# Side-chain replacements in a minibinder for a bacterial immunity protein

The target is a bacterial protein containing an Immunity protein 63 domain, and the sequence here may cover just one domain of it.

Target sequence: MNAELRQLQQQVEILAKRIAPIPWKPTYGYSVDGALTHLEVDSNGMHYVVVERGQEQLRRTTQDVDELLYWVFASITFSMASSYEVRHRVPDQDFRRLLFAKQAELLHRLNPVWEVRRQQELSDILLQAPFSDTK

The starting minibinder, 74 residues long: NELEKKKKTLKFIFRRKKSILKEAAKAGEESLVNYGHLFAQYGEEESGGQFKFDLPPEELKELIKEALKEVLEE

The predicted pose of the binder on its target:
Amino acid sequence: MNAELRQLQQQVEILAKRIAPIPWKPTYGYSVDGALTHLEVDSNGMHYVVVERGQEQLRRTTQDVDELLYWVFASITFSMASSYEVRHRVPDQDFRRLLFAKQAELLHRLNPVWEVRRQQELSDILLQAPFSDTK
Amino acid sequence: NELEKKKKTLKFIFRRKKSILKEAAKAGEESLVNYGHLFAQYGEEESGGQFKFDLPPEELKELIKEALKEVLEE
């Protein structure tokens, strides 16, 4: 594992402790298949990669460590918030209210700038599909 | 087969979210279908530019239900 990839792993581990326990971690420099995330670093940049059944399904590339880490933790916190909503479901309320609020809370604990970014993304989602509390 | 390609894409998205979909299924059919639609719509950001599912709403709902059933039965 190269030094840049090792540094990335260390950054992920530090952040993960702020919201522990996390449901999953990426692997570094190799795929375990299964539609799971792994990270690569090479001369072209840093890559967020998903392999499923031997085929690469997703590859996102950036030169910015903050962008890469956001992709990782937006995905992790989305999983955490989904699990939280399922377990604390509020009847007769759009399930996304609790889910989105929980994800934003988790991202705030990691980086307040990431929470602001996510709130903007969520606003775009809600423009297309507003909350609906009638079942 | 265009519907099979769309279902294959949905199944990739759902396999990536299988743990949560199993939890949603335990909470009930409505919860499972809600999460299926959510992930189909917004799981695309993790799918590397996957296409939007340009289908009539009832046909999309049925395809989502089929894909969910197949993934959860694997």

The site on the target spans strands carrying Tyr48, Val50 and Leu58, and helices where Phe78, Phe95 and Leu99 offer a hydrophobic surface amid polar residues. The binder meets it mainly with two helices.

Every structure and binding outcome below is predicted, and none has been measured. Each mutant is compared with the reference, meaning the best design so far.

## Isoleucine 20 to leucine, glutamate 46 to aspartate

What comes of a conservative replacement in each helix? The predicted effect is neutral. Leu20 keeps isoleucine's contact with target Ser82 and Ser83 but leaves Ser79. The shorter Asp46 loses the hydrogen bond to target Ser75, which binder Glu44 picks up, perhaps compensating. The starting design remains the reference.

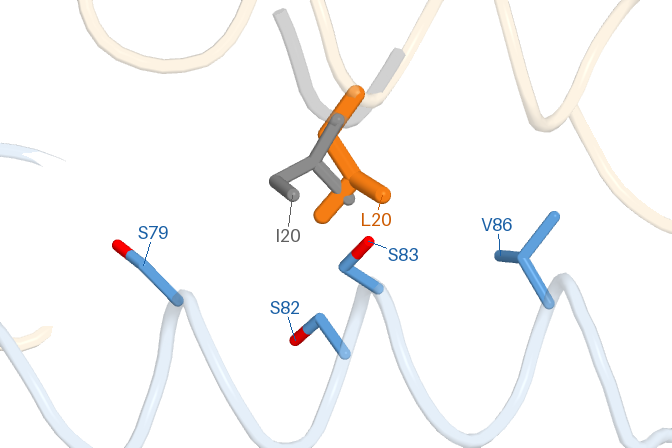
Isoleucine 20 to leucine, with the old side chain gray, the new one orange, and target Ser79, Ser82, Ser83 and Val86 blue. Each close-up shows one of several predicted models, with close polar atoms joined by dashes; the text follows the consensus of the predictions, so the two can differ.

## Serine 47 to tyrosine

Does a ring late in helix 2 matter? By the model, binding is about as likely as before. Tyrosine rests against target Leu58, which serine only grazed, while binder Glu23 stops packing against target Ser83. Serine stays.

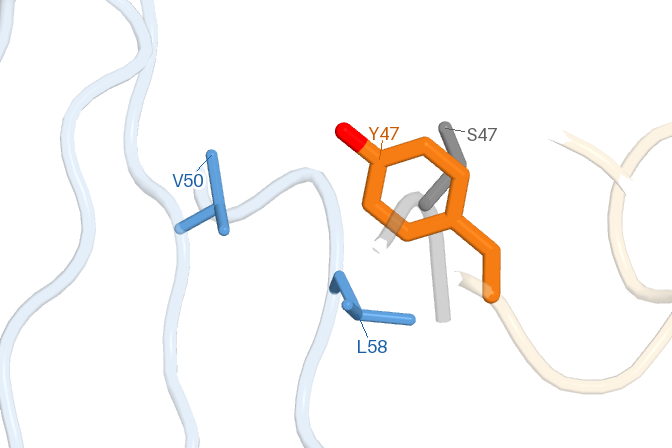
Serine 47 to tyrosine near target Val50 and Leu58, with the old binder overlaid on the new pose.

## Glutamate 30 to aspartate

What if this helix 2 acid is shortened? The prediction hardly moves, and the reference stands. Neither side chain holds a lasting contact with the target.

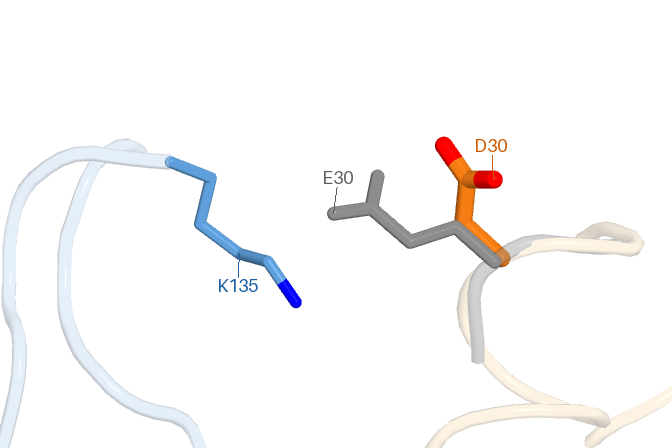
Glutamate 30 to aspartate, shown with target Lys135.

## Serine 31 to aspartate, glutamate 45 to glutamine

How does helix 2 fare with a charge added at one end and removed at the other? This mutant is more likely to bind, by the model, and becomes the reference.

Ser31 only brushed target Arg89, whereas the negative Asp31 forms a salt bridge with it. Position 45 trades a backbone hydrogen bond to target Arg60 for a hydrogen bond to Arg118. Losing the charge may also suit the neighborhood of target Glu121. Packing spreads too, with binder Glu23, Phe39 and Gln41 reaching target Val86, Ser82 and Ile125, although hydrogen bonds from helix 1 to target Tyr48 and Ser83 go. The replacements arrive together, so neither can take sole credit.

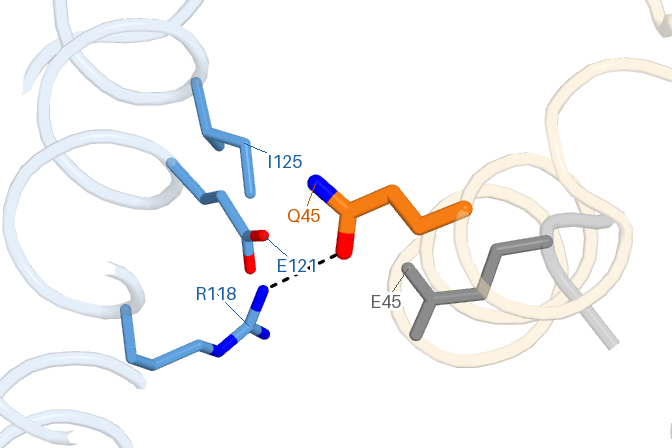
Glutamate 45 to glutamine, with target Arg118, Glu121 and Ile125.

## Glutamine 45 to leucine

Can a hydrophobic residue stand in for the new glutamine? It can, with a neutral predicted effect. Leucine cannot hydrogen-bond to target Arg118 through its side chain and lies against Glu121 instead. Binder Tyr42 finds target Phe100, Gln103 and Leu122, possibly offsetting the loss. The reference keeps Gln45.

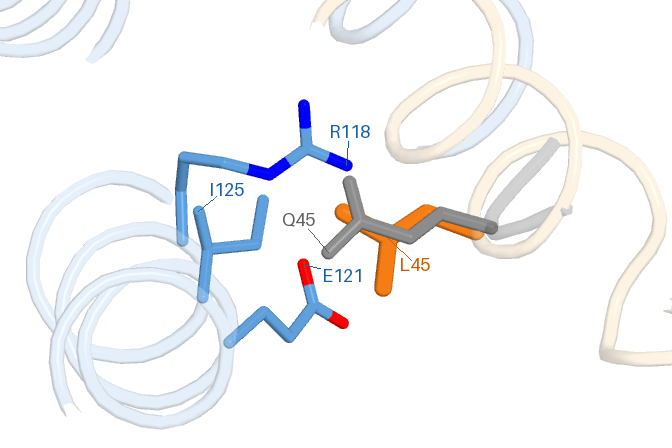
Glutamine 45 to leucine, with target Arg118, Glu121 and Ile125.

## Glutamine 45 to isoleucine

What about branching closer to the backbone? Binding is no more or less likely, by the model, so glutamine stays. Isoleucine also exchanges the bond to target Arg118 for contact with Glu121, suggesting that this bond is dispensable.

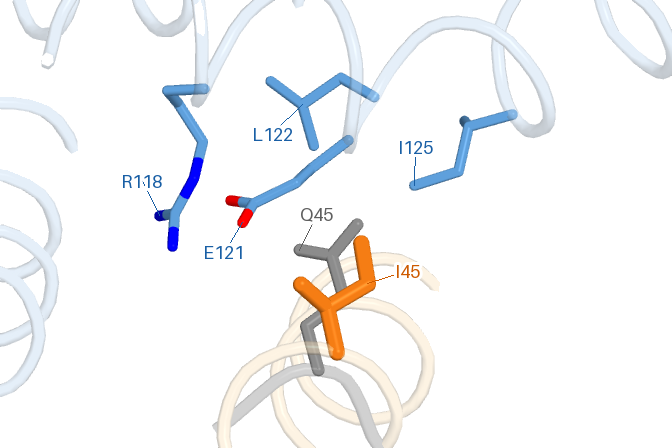
Glutamine 45 to isoleucine, with target Arg118, Glu121, Leu122 and Ile125.

## Leucine 38 to arginine

What does a positive charge do in the middle of helix 2? The predicted effect is negative, and leucine is retained. Leu38 nestles among target Phe78, Phe95, Arg96, Leu99 and Phe100. Arginine loses touch with target Phe78 and Leu99 and brings its charge close to Arg96. Repulsion and poorer hydrophobic packing probably both contribute.

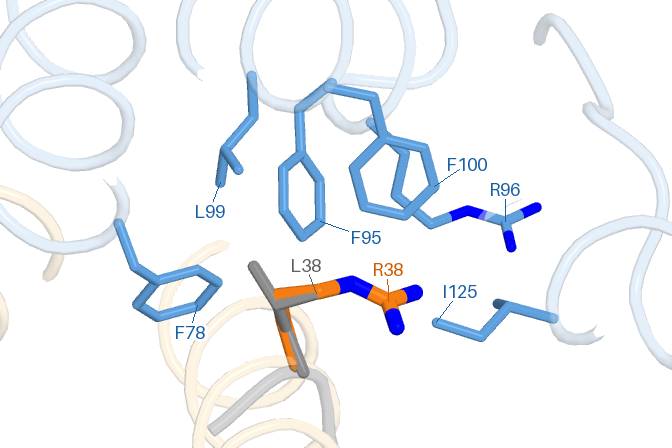
Leucine 38 to arginine among target Phe78, Phe95, Arg96, Leu99 and Phe100.

## Alanine 24 to glycine

Does removing a methyl group from helix 1 register? The predicted effect is negligible. Alanine scarcely reaches target Val86, and glycine is just as peripheral. Binder Tyr35 gains a hydrogen bond to target Arg89 while letting go of Ser82 and Leu99. The reference is unchanged.

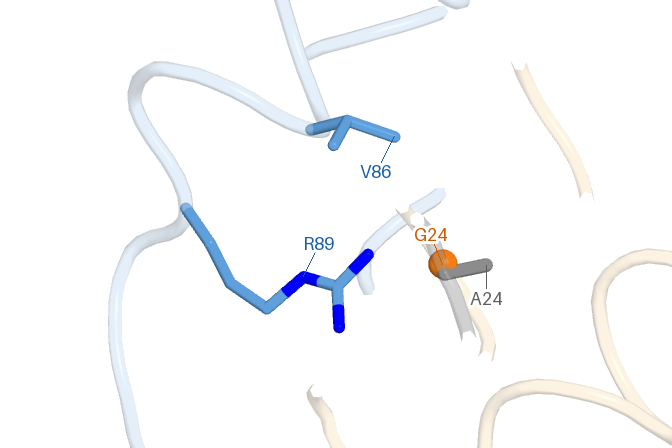
Alanine 24 to glycine, beside target Val86 and Arg89.

## Phenylalanine 51 to methionine

Can a flexible chain replace a ring in the loop after helix 2? The mutant is far less likely to bind, by the model, and is dropped. Phe51 leans on target Leu58, but methionine finds no stable partner. Binder Glu23, Phe39 and Tyr42 also lose packing contacts, so the ring may help position the whole binder.

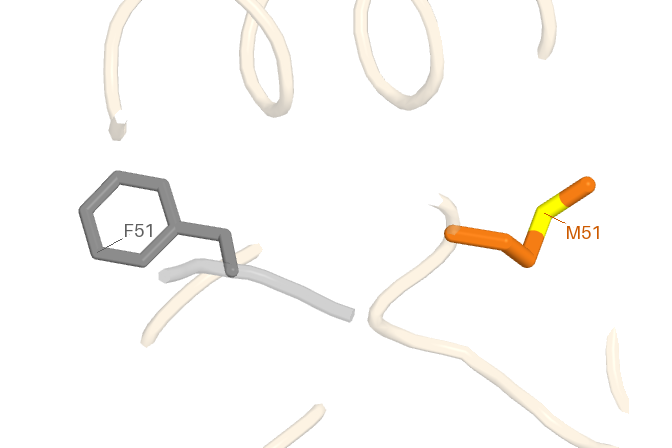
Phenylalanine 51 to methionine, with the old binder overlaid on the new pose and no target residue near enough to draw.

## Tyrosine 42 to leucine

What happens when this helix 2 aromatic becomes aliphatic? Binding becomes less likely, by the model, so tyrosine stays. Tyr42 hydrogen-bonds to the backbone of target Ala74 and Ser75 and lies against Ser75, Phe78 and Arg118. Leucine touches only target Phe78 and Ile125, and binder Tyr35 and Phe39 lose their hold on target Ser82. Leucine may fit this spot less well, at least with the neighboring residues unchanged.

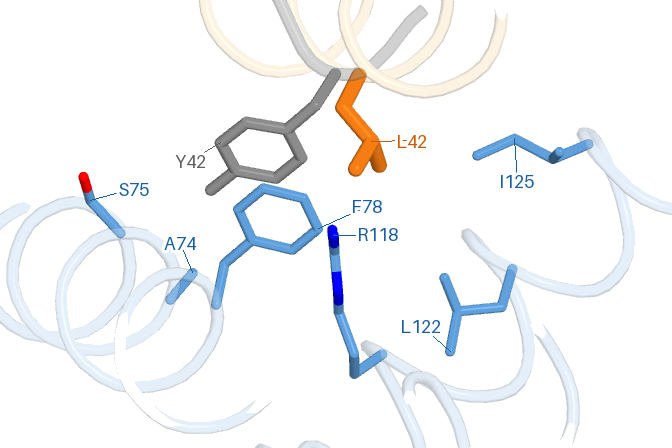
Tyrosine 42 to leucine, with target Ala74, Ser75, Phe78, Arg118 and Ile125.

## Asparagine 34 to tryptophan

Does a much larger side chain on helix 2 make a difference? The model finds binding about equally likely. Tryptophan keeps asparagine's contact with target Phe95 and adds Asp94, but binder Tyr42 and Glu46 lose contacts with target Ser75. Asn34 remains.

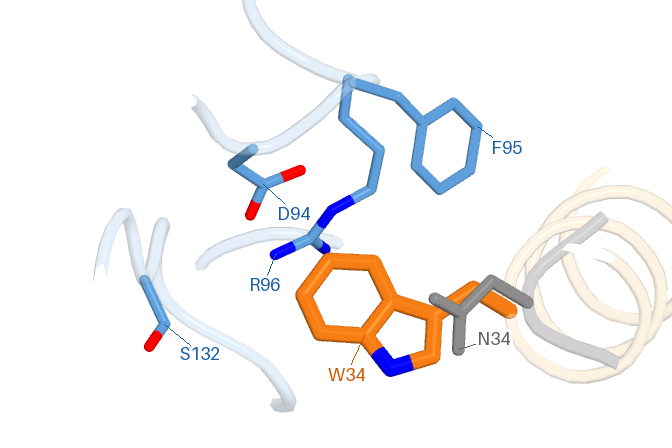
Asparagine 34 to tryptophan, with target Asp94, Phe95 and Arg96.

## Tyrosine 35 to glutamine

And an amide in place of the ring next door? The predicted effect is neutral, leaving the reference as it is. Tyrosine hydrogen-bonds to target Glu85 and the Ser82 backbone and touches Phe95 and Leu99. Glutamine keeps only Phe95, though a new hydrogen bond to target Arg89 may make up the difference.

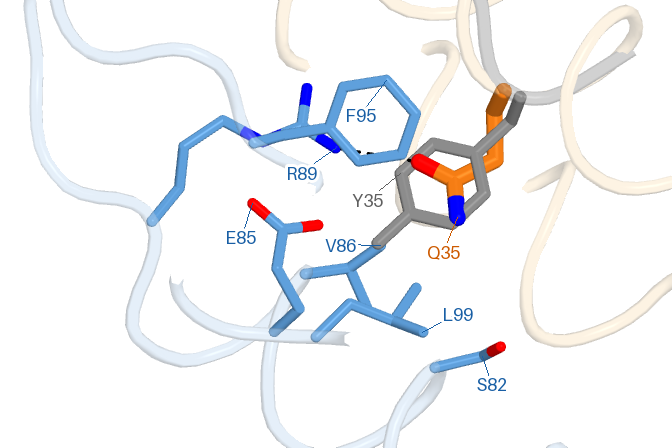
Tyrosine 35 to glutamine, with target Ser82, Glu85, Arg89, Phe95 and Leu99.

## Glutamine 45 to asparagine

What if the amide at position 45 is one carbon shorter? The predicted effect is strongly negative, and Gln45 is kept. Asparagine loses the bond to target Arg118 and sits against Arg60, while binder Glu23, Phe39 and Gln41 lose the packing they gained earlier. The missing bond alone cannot explain this, since leucine and isoleucine manage without it. A short polar side chain may instead favor a different seating of the binder.

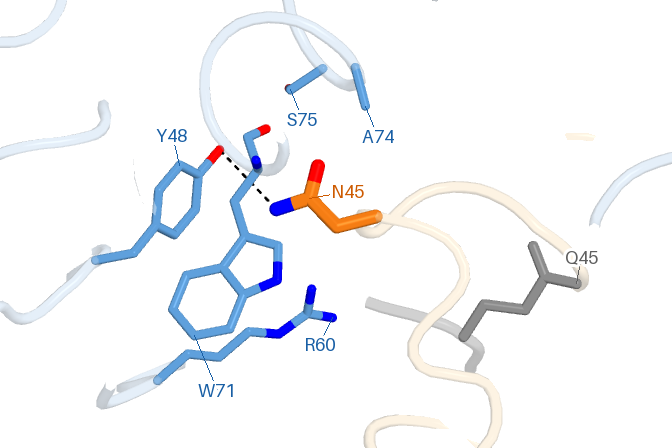
Glutamine 45 to asparagine near target Tyr48, Arg60 and Trp71, with the old binder overlaid on the new pose.

## Tyrosine 42 to isoleucine, glutamate 46 to valine

How do branched hydrophobic residues fare on successive turns of helix 2? By the model, this mutant is about as likely to bind as the reference, which stays in place. Ile42 retains only target Phe78. Val46 keeps a backbone hydrogen bond to target Arg60 but loses Tyr48, Leu58 and Ser75. Binder Gln45 gains target Glu121 and Ile125, but it also does so alongside Leu42, so the contacts do not explain why this pair is tolerated.

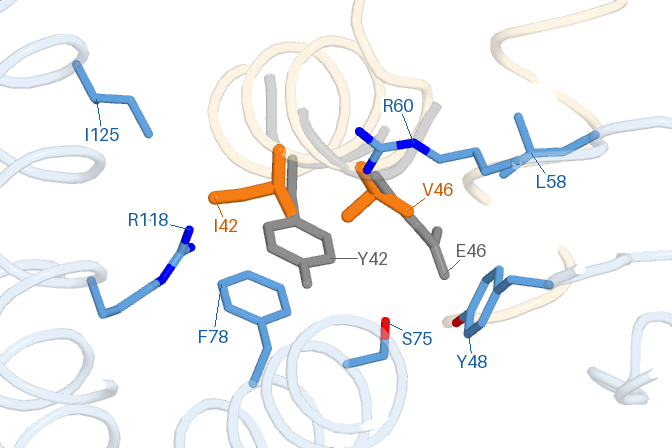
Tyrosine 42 to isoleucine and glutamate 46 to valine, with target Tyr48, Leu58, Arg60, Ser75 and Phe78.

## Alanine 27 to tyrosine

What does a large aromatic do late in helix 1? The predicted effect is positive, and the mutant becomes the reference. Alanine barely reached target Arg89. Tyrosine packs against target Val86 and Arg89 and hydrogen-bonds to the Val86 backbone. Other contacts hold steady, so the gain probably comes from extending the interface with a side chain that offers both a flat surface and a hydroxyl.

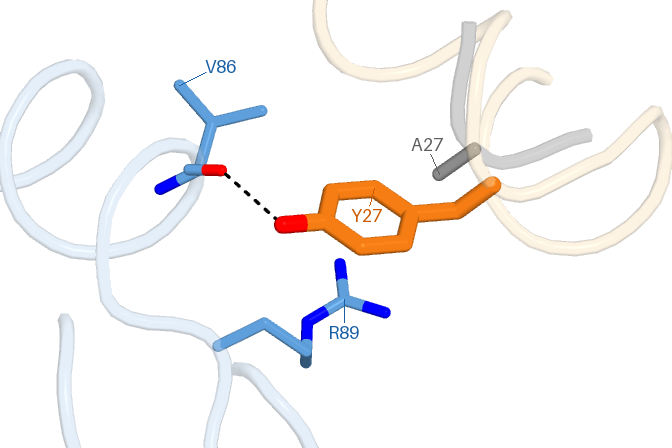
Alanine 27 to tyrosine, beside target Val86 and Arg89.

## Leucine 38 to isoleucine, tyrosine 42 to phenylalanine

Can close relatives fill these helix 2 positions? The predicted likelihood of binding is little changed, and neither is carried forward. Ile38 stays among target Phe78, Phe95 and Phe100, trading Leu99 for Arg96. Phe42 preserves the ring's packing without hydrogen bonds to the target backbone, suggesting that the hydroxyl is optional here.

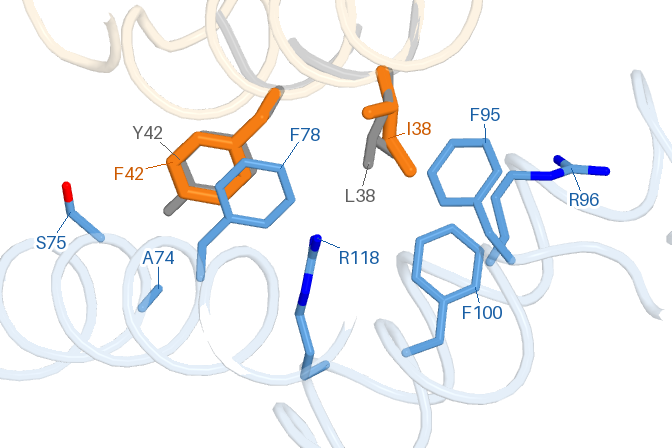
Leucine 38 to isoleucine and tyrosine 42 to phenylalanine, with target Ser75, Phe78, Phe95, Phe100 and Arg118.

## Aspartate 31 to glutamine

Does position 31 need its charge? Apparently not, as the predicted effect is neutral. Glutamine replaces the salt bridge to target Arg89 with a hydrogen bond and packing against the same residue. The reference keeps Asp31.

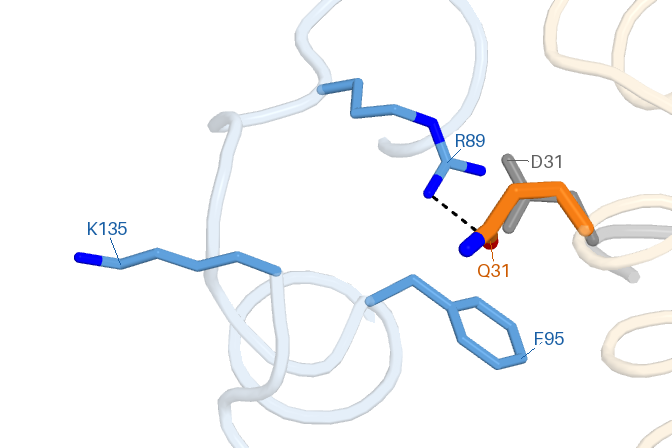
Aspartate 31 to glutamine, with target Arg89, Phe95 and Lys135.

## What this target wants from a binder

The best design combines alanine 27 to tyrosine, serine 31 to aspartate and glutamate 45 to glutamine. By the model, it is far more likely to bind than the starting design, and its interface is predicted with confidence.

Final sequence: NELEKKKKTLKFIFRRKKSILKEAAKYGEEDLVNYGHLFAQYGEQESGGQFKFDLPPEELKELIKEALKEVLEE

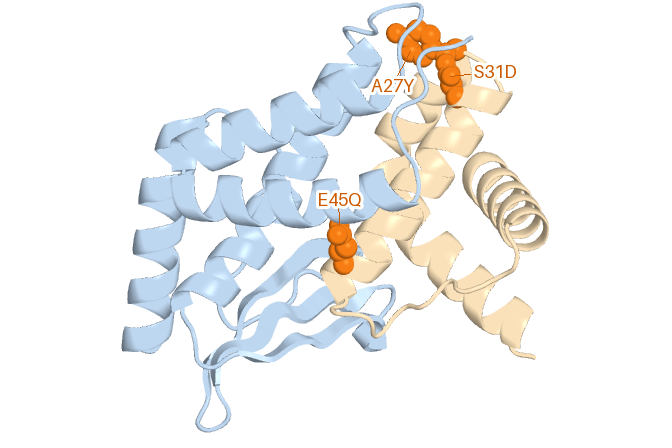
The final complex, with the target pale blue, the binder pale orange and the side chains that differ from the start as orange spheres.

The predictions favor a hydrophobic center on helix 2, with binder Leu38, Phe39 and Tyr42 gathered around target Phe78, and a ring at binder position 51 against target Leu58. Position 42 accepts phenylalanine or isoleucine, though each appears only with a second replacement. On helix 1, Phe12, Arg15 and Arg16 meet the target's strands, but their importance is untested.

Around that center, the model prefers tyrosine at binder position 27 against target Val86 and Arg89. Aspartate or glutamine at binder position 31 can engage that arginine, and glutamine, leucine or isoleucine serves at position 45. Extra bulk at binder positions 34 and 47 brings no predicted gain. The binder residues that the predictions advise against are arginine at 38, leucine alone at 42 and, most strongly, asparagine at 45 and methionine at 51.